# Fitting a minibinder to RnfH

The site on Protein RnfH poses a mixed chemical problem. Its strands and loops expose nonpolar side chains alongside backbone groups that need hydrogen-bond partners, and a neighboring helix carries positive charge. A binder has to compensate each surface for the water it displaces.

The target sequence: MTDKQINLEVAYALPDRQALLEVVVEMGHTVEEAIKASGILQRFDDIDLSKSKVGIWNRTCKLSDVPQDGDRIEIYRPLIADPKEARRRRAEKAKEEGRANKVTGGRA

The starting 65-residue minibinder: PPPISSVPEEEAMEAVIAFVRRSLNEGDSREEVIEDLDDLKREYAAGPGSRRLRELIERLKRELQ

Predicted starting complex, target first:
């Protein structure tokens, strides 16, 4: 067995779907290179590595870091927990529900 | 092997606690904060790797009720 290849996992999770992809890369490849080689960016079109934080085993890291054999690379979503944003989301949900009722249910 | 996580859990828990404190300081009702906590749980804590965050959110909701 050549010691130049390592096995990694690349993970991404949304509220309703997730993926855990296995990838084999050469030793010394960066986190970014492993993510690109895994195919996960083609599976999820909402990932933007310039804005997303990444990590290894729930510890944040840099795209330029070099993982070790057996590591799990994780792509995180930004967490937004701001009262102003939460109020906007509630107002938007109320508008959408009201519009749906008037378009579909208002003719009953 | 550890479950998949969508956020760094310690940072997320601190952010949720600060969110509740700030929301109440700004005059949001307990019911509004509970609804917002359910939204945060659905958005960020649905996966098996977010157990501590889910437990924190449920604990905060009970304290607000």
């Amino acid at each position: 067995m050549t010691d130049k290849q390592i096995n990694l996992e690349v993970a991404y999770a949304l509220p309703d779907r997730q993926a855990l992809l296995e990838v084999v890369v050469e030793m010394g490849h960066t986190v970014e290179e492993a993510i690109k080689a895994s195919g996960i960016l083609q599976r999820f079109d909402d990932i933007d590595l310039s804005k997303s934080k990444v990590g290894i085993w729930n510890r944040t890291c840099k795209l330029s870091d070099v993982p070790q054999d057996g590591d799990r690379i994780e792509i995180y979503r930004p967490l937004i927990a701001d009262p102003k944003e939460a109020r906007r989301r509630r107002a938007e949900k109320a508008k959408e529900e009201g519009r749906a009722n008037k378009v579909t249910g208002g003719r009953a | 092997p550890p479950p998949i996580s969508s956020v760094p859990e310690e940072e997320a828990m601190e952010a949720v606690i600060a969110f509740v404190r700030r929301s109440l300081n700004e005059g949001d009702s307990r019911e509004e904060v509970i609804e917002d906590l359910d939204d945060l749980k659905r958005e960020y804590a649905a996966g098996p790797g977010s157990r501590r965050l889910r437990e924190l959110i449920e604990r905060l909701k009970r304290e607000l009720q």

All structures here are computed predictions, and the outcomes come from assessing their interfaces, with nothing measured. Each mutant is built on and compared with the baseline, the best design so far, and its replacements carry forward only if it ranks better. Residues belong to the binder unless marked as the target's.

## The N-terminal loop and the helix faces

Pro8, in the N-terminal loop, rests on target Thr60 and Tyr76, while Leu40, in helix 2, meets target Ala81. What follows from serine in place of Pro8 with isoleucine in place of Leu40?

The mutant ranks worse and has no reliable predicted pose. Serine may loosen the loop, or isoleucine may suit the helix less well, but their effects cannot be separated.

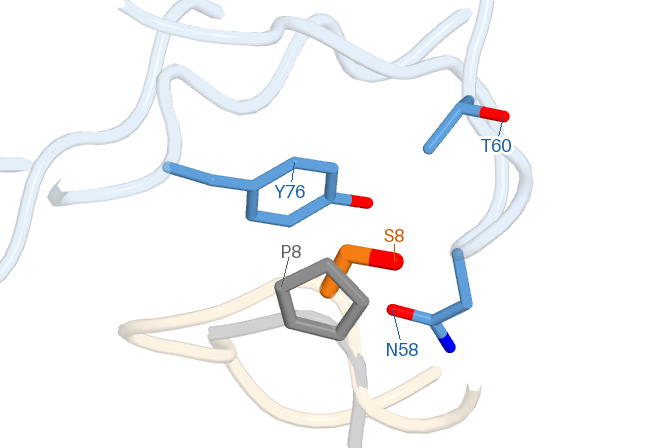
Serine (orange) in place of Pro8 (gray), with target Asn58, Thr60 and Tyr76 in blue. Only one of the repeated predictions is pictured each time, with dashes for its possible hydrogen bonds; only those that persist from model to model count as bonds in the text.

Glu9, in helix 1, only grazes target Asn58. Does lysine in place of Glu9 matter?

By the model, this mutant is far less likely to bind, and its placement is uncertain. So faint a contact does not explain the result, though reversing the charge near a basic site may contribute.

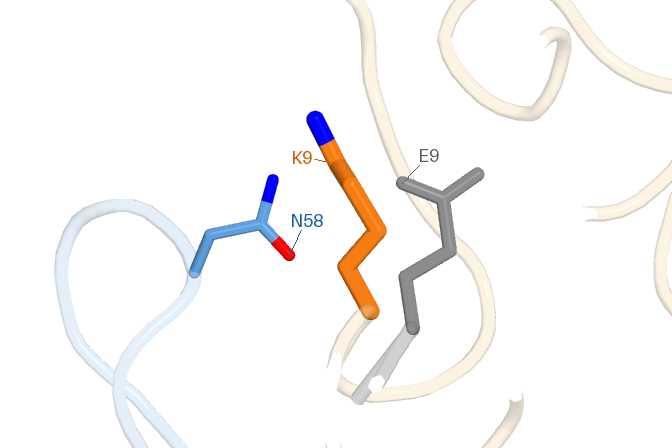
Lysine in place of Glu9, beside target Asn58.

Ala12, in helix 1, brushes target Leu79, and Arg42, in helix 2, lies near the like charge of target Lys93. How does isoleucine in place of Ala12 fare with phenylalanine in place of Arg42?

The pair ranks far worse, leaving no dependable pose. The added bulk may outweigh any relief of charge repulsion, but either replacement could be responsible.

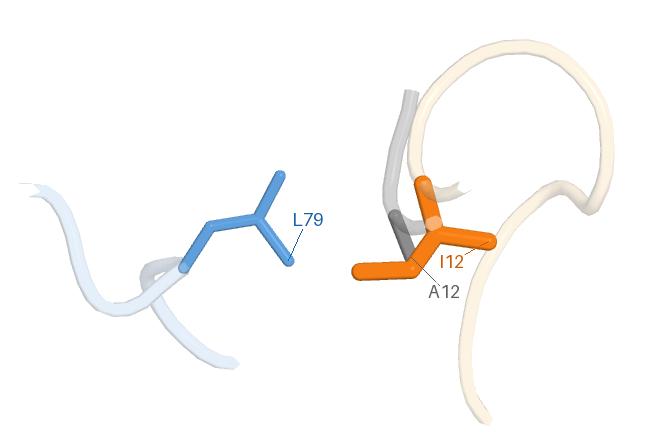
Isoleucine in place of Ala12, beside target Leu79.

Val7, in the loop, sits against target Leu79. What does leucine in place of Val7 do?

It ranks far worse, and the model cannot settle on a complex. Both side chains are nonpolar, so valine's shorter, beta-branched shape is probably what suits this spot.

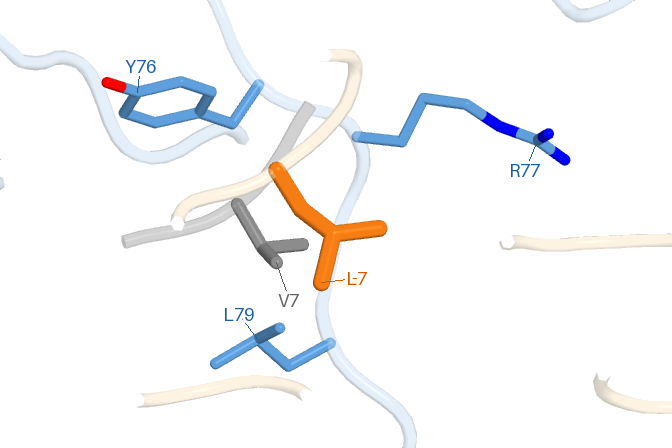
Leucine in place of Val7, with target Tyr76, Arg77 and Leu79.

Phe19, in helix 1, lies across target Ala81, Asp82, Pro83 and Ala86, and Arg42 still neighbors target Lys93. What comes of aspartate in place of Phe19 plus glutamine in place of Arg42?

Binding becomes far less likely, by the model, with no trustworthy pose. Trading a ring for a negative charge beside target Asp82 is a plausible cause, although this mutant does not isolate it.

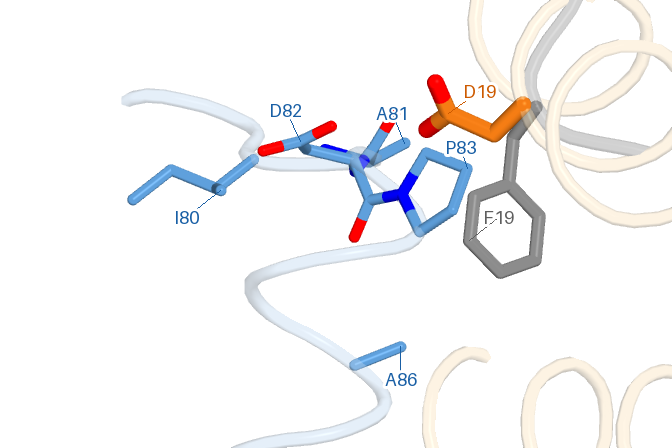
Aspartate in place of Phe19, overlaid on the baseline pose, with target Ala81, Asp82, Pro83 and Ala86.

Pro1, at the tip of the chain, scarcely reaches target Arg72. How does tyrosine in place of Pro1 compare?

It ranks worse. The tyrosine makes the same marginal contact, and Ser5 gains a hydrogen bond to target Asn58. These contacts leave the decline unexplained.

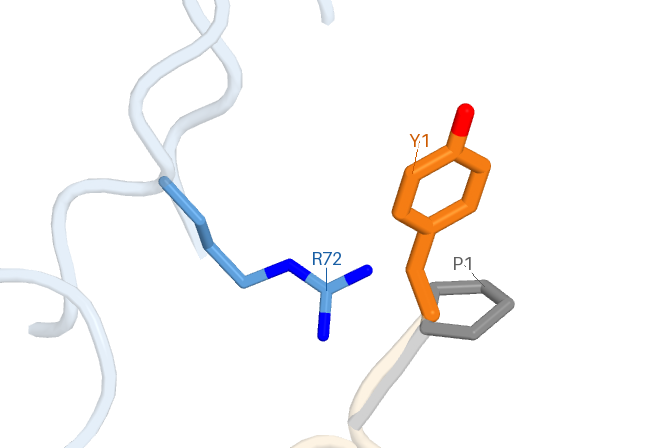
Tyrosine in place of Pro1, near target Arg72.

## Around target Arg77

Tyr44, in helix 2, lies against target Arg77, Pro78 and Leu79 and hydrogen-bonds to the backbone of target Pro78 and Ile80. What happens with phenylalanine in place of Tyr44?

The mutant ranks far worse and cannot be placed with confidence. Only the hydroxyl is removed, which suggests that its bonding to the target backbone anchors the ring.

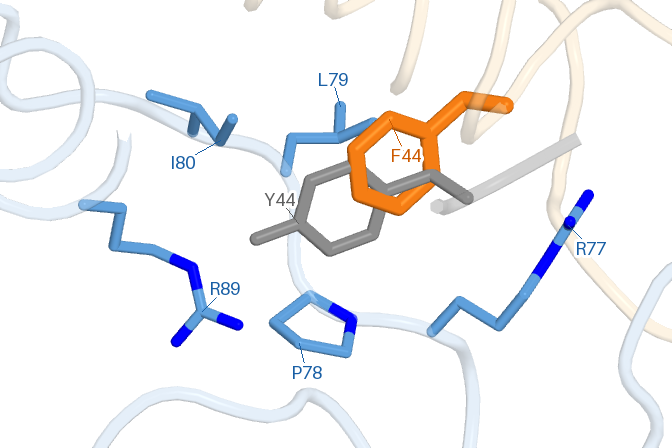
Phenylalanine in place of Tyr44, with target Arg77, Pro78, Leu79 and Ile80.

Ser6, in the loop, forms a backbone-to-backbone hydrogen bond with target Arg77. What is the effect of glutamine in place of Ser6?

This mutant ranks better and becomes the baseline. Gln6 keeps the backbone bond, adds a hydrogen bond to target Arg77, and lies along target Ala13, Leu14, Pro15 and Arg77. Its length apparently reaches surface that serine cannot, while its tip remains polar.

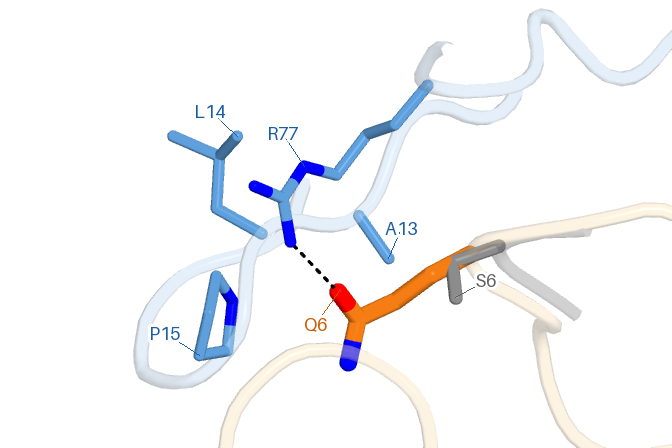
Glutamine in place of Ser6, with target Ala13, Leu14, Pro15 and Arg77.

## The charged patch and the nonpolar contacts

Asp28, in the loop after helix 1, forms salt bridges with target Arg87 and Arg90. How does tryptophan in place of Asp28 rank?

It ranks worse. The indole leans on target Arg87, but those salt bridges vanish, as do the Glu35 bridge to target Lys93 and Glu43's packing against target Arg77. Ring contact seems a poor substitute for complementary charge here.

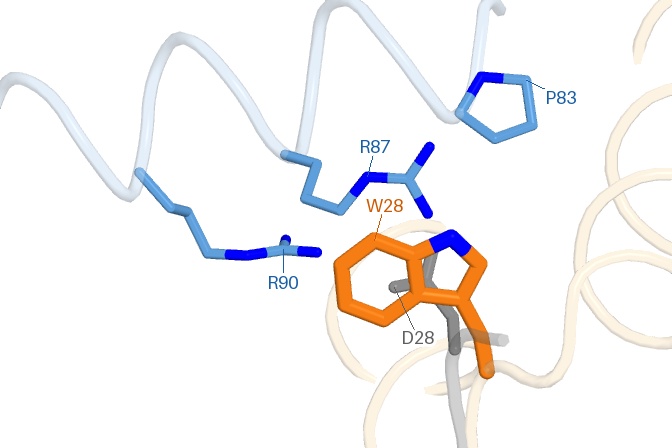
Tryptophan in place of Asp28, with target Pro83, Arg87 and Arg90.

Pro8 still contacts target Thr60 and Tyr76. What does phenylalanine in place of Pro8 do to this baseline?

The model finds it far less likely to bind and gives no convincing pose. The loop, with its present sequence, may be unable to accommodate the ring.

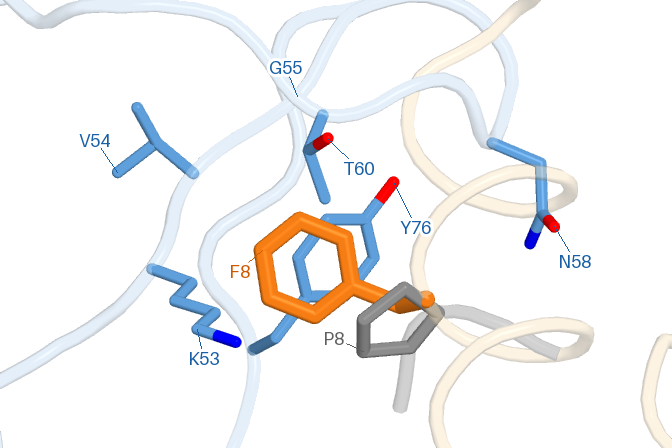
Phenylalanine in place of Pro8, overlaid on the baseline pose, with target Lys53, Asn58, Thr60 and Tyr76.

Leu40 touches target Ala81. What results from phenylalanine in place of Leu40?

The mutant ranks worse. The ring meets target Leu79 instead, and Val7 gains contact with target Arg77, but Glu26, Asp28 and Glu35 lose bridges to target Arg87, Arg90 and Lys93, respectively. The larger residue may shift the binder against the charged helix.

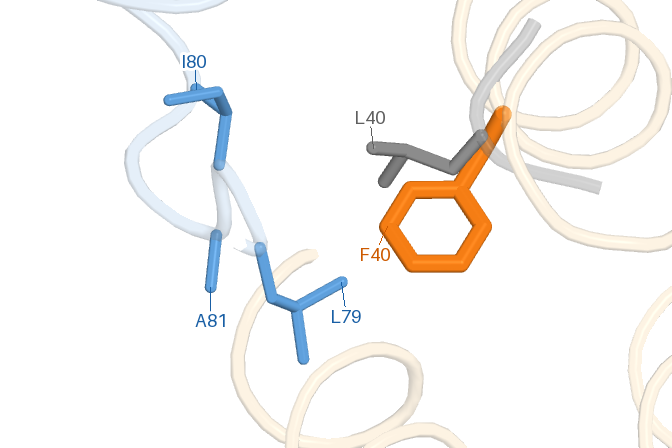
Phenylalanine in place of Leu40, with target Leu79, Ile80 and Ala81.

Glu26, in helix 1, touches target Pro83 and pairs with target Arg87, while Arg42 sits near target Lys93. How does aspartate in place of Glu26 fare with glutamine in place of Arg42?

Together they rank worse. Asp26 hardly reaches its former partners, Gln42 just skims target Pro15, and Glu35 loses its bridge to target Lys93. The acid may now be too short, though glutamine could share the blame.

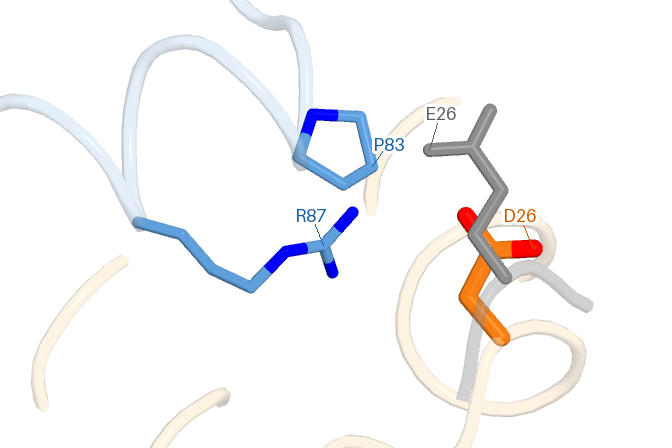
Aspartate in place of Glu26, with target Pro83 and Arg87.

## The target's strands and helix

Ser5, in the loop, lightly touches target Ala13, Asn58 and Tyr76. Arg22, in helix 1, bridges to target Asp82 and rests on target Pro83. What follows from proline in place of Ser5 with isoleucine in place of Arg22?

By the model, the mutant is more likely to bind, so both replacements join the baseline. Pro5 packs against target Glu74, and Ile22 stays on target Pro83 without the salt bridge. Glu26 and Glu43 lose packing against target Pro83 and Arg77, respectively. Proline may stiffen the loop and isoleucine may suit its nonpolar partner, but neither can be credited alone.

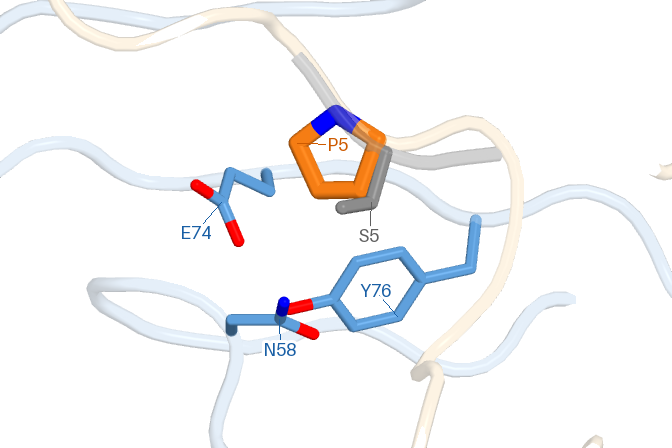
Proline in place of Ser5, with target Asn58, Glu74 and Tyr76.

With Pro5 now against target Glu74, what does tyrosine in place of Pro5 bring?

It ranks worse. Tyr5 lies on target Asn58, which also gains a hydrogen bond with the Val7 backbone, while Gln6 loses target Leu14. Without proline's constraint, the loop appears to settle differently.

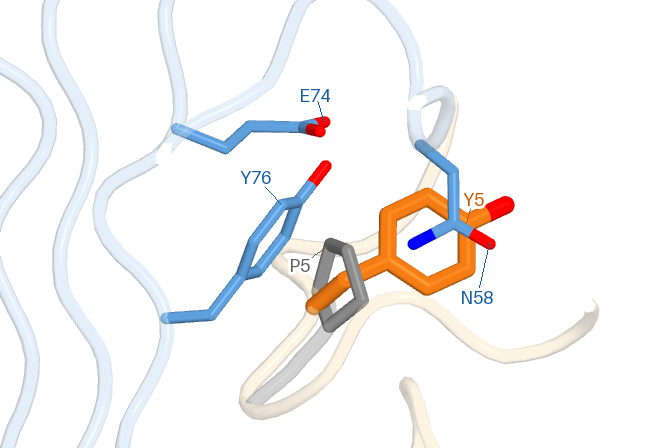
Tyrosine in place of Pro5, with target Asn58, Glu74 and Tyr76.

Asp28 lies against target Arg87 and bridges to both it and target Arg90. What about alanine in place of Asp28?

The model rates binding as less likely. Ala28 only grazes target Arg90, and Glu35 and Asp36 lose packing against target Arg90 and Ala86, respectively. Since small and large neutral residues both fall short, the charge is probably what counts.

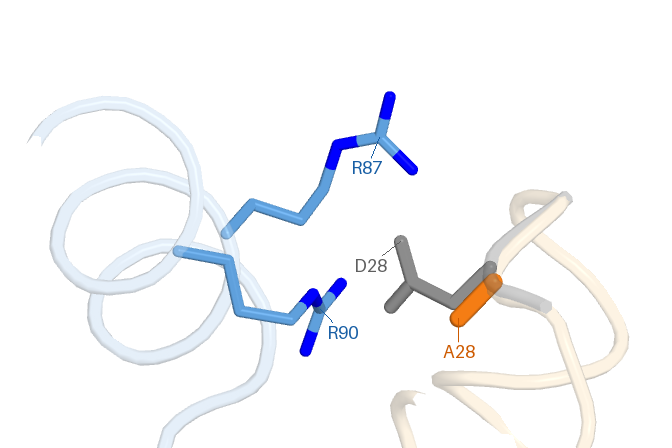
Alanine in place of Asp28, with target Arg87 and Arg90.

Tyr44 packs against target Arg77 and Leu79 and bonds to the backbone of target Pro78 and Ile80. How does asparagine in place of Tyr44 compare?

This mutant ranks worse. Asn44 retains only the contact with target Leu79. Gln6 also loses a hydrogen bond to target Arg77, and Val7 and Asp36 lose packing against target Leu79 and Arg90, respectively. Taken with the phenylalanine result, this suggests a need for both reach and a polar tip.

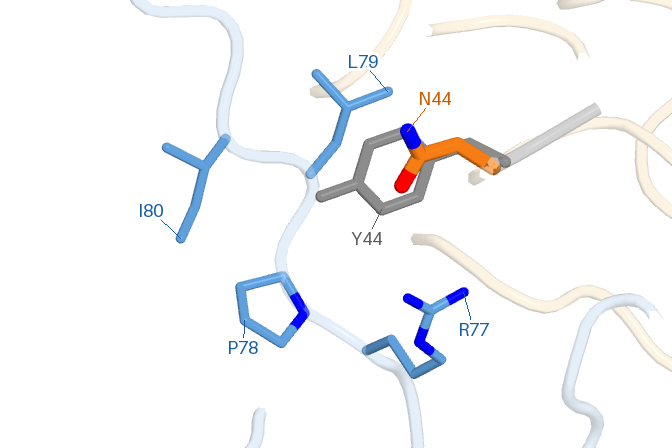
Asparagine in place of Tyr44, with target Arg77, Pro78, Leu79 and Ile80.

Phe19 covers target Ala81, Asp82, Pro83 and Ala86. What happens with tryptophan in place of Phe19?

It ranks far worse. Trp19 touches the same residues, but Val7 parts from target Leu79 and Leu40 from target Ala81. The bigger ring may prop the surfaces apart, although the contacts hardly account for so large a drop.

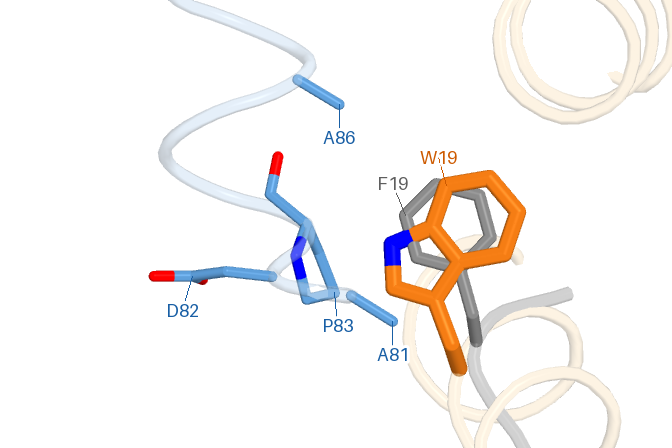
Tryptophan in place of Phe19, with target Ala81, Asp82, Pro83 and Ala86.

Pro8 remains on target Thr60 and Tyr76, in a baseline that includes Pro5 and Ile22. How does phenylalanine in place of Pro8 rank here?

It ranks better and is kept. Phe8 has the same partners, while Ile4, Pro5 and Glu11 gain packing against target Tyr12, Tyr76 and Lys53, respectively. Val7 leaves target Leu79, and hydrogen bonds from Glu9 to target Asn58 and from Tyr44 to target Pro78 disappear. The same replacement ranks far worse without Pro5 and Ile22, so context matters. Nearby Pro5 may shape the loop to receive the ring, though a role for Ile22 is not excluded.

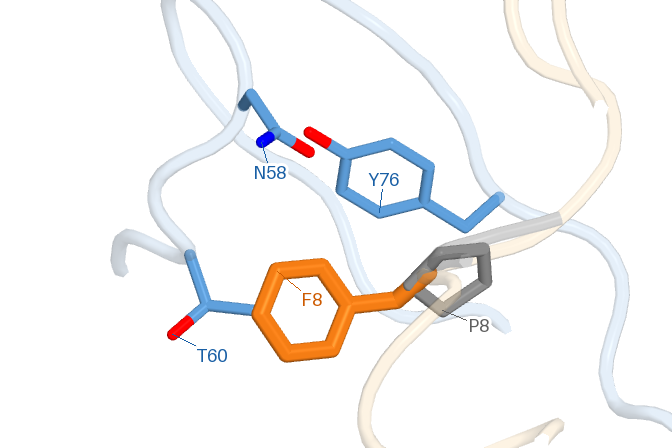
Phenylalanine in place of Pro8, with target Asn58, Thr60 and Tyr76.

Ser23, in helix 1, makes glancing contact with target Pro83 and Arg87. What does proline in place of Ser23 do?

The mutant is less likely to bind, by the model. Pro23 packs against target Pro83, but Asp28 loses its packing against target Arg87. Proline lacks a backbone amide hydrogen and may distort the helix and the loop beyond it.

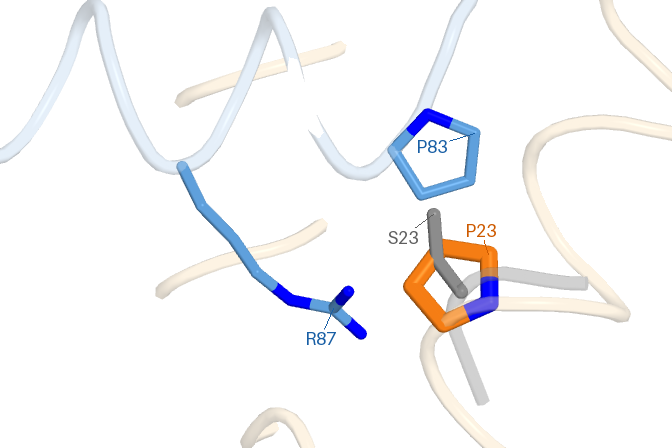
Proline in place of Ser23, with target Pro83 and Arg87.

## The whole interface

The best design carries Pro5, Gln6, Phe8 and Ile22. It ranks far better than the start, and its interface is predicted with confidence.

Its sequence: PPPIPQVFEEEAMEAVIAFVRISLNEGDSREEVIEDLDDLKREYAAGPGSRRLRELIERLKRELQ

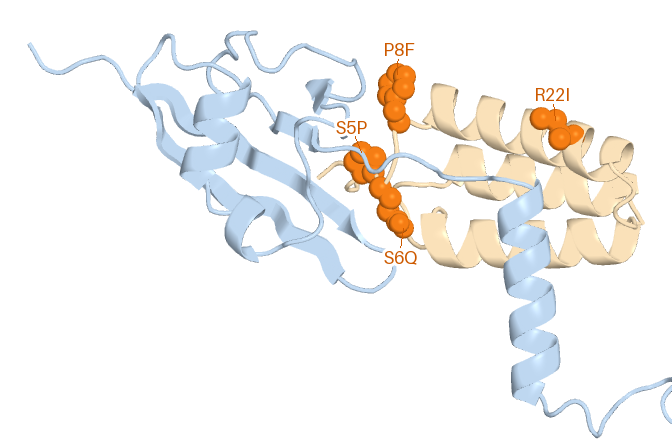
The final complex, with the target pale blue, the binder pale orange and the side chains that differ from the start as orange spheres.

In the N-terminal loop, the predictions favor proline at position 5, a long polar glutamine at 6 to engage target Arg77, and a compact valine at 7. Phenylalanine at 8, against target Thr60 and Tyr76, is favored only once Pro5 and Ile22 are present.

On the helices, they favor closely sized nonpolar residues, Phe19 and Leu40, around target Ala81, and Tyr44, whose ring carries a hydroxyl to the target backbone. Facing target Arg87, Arg90 and Lys93, they favor acidic side chains, most clearly Asp28, with Glu26, Glu32, Glu35, Asp36 and Asp39 also forming modelled salt bridges.

The predictions argue against enlarging positions 7, 19 or 40, removing the hydroxyl at 44, neutralizing 28, reversing the charge at 9, or putting proline into helix 1 at 23.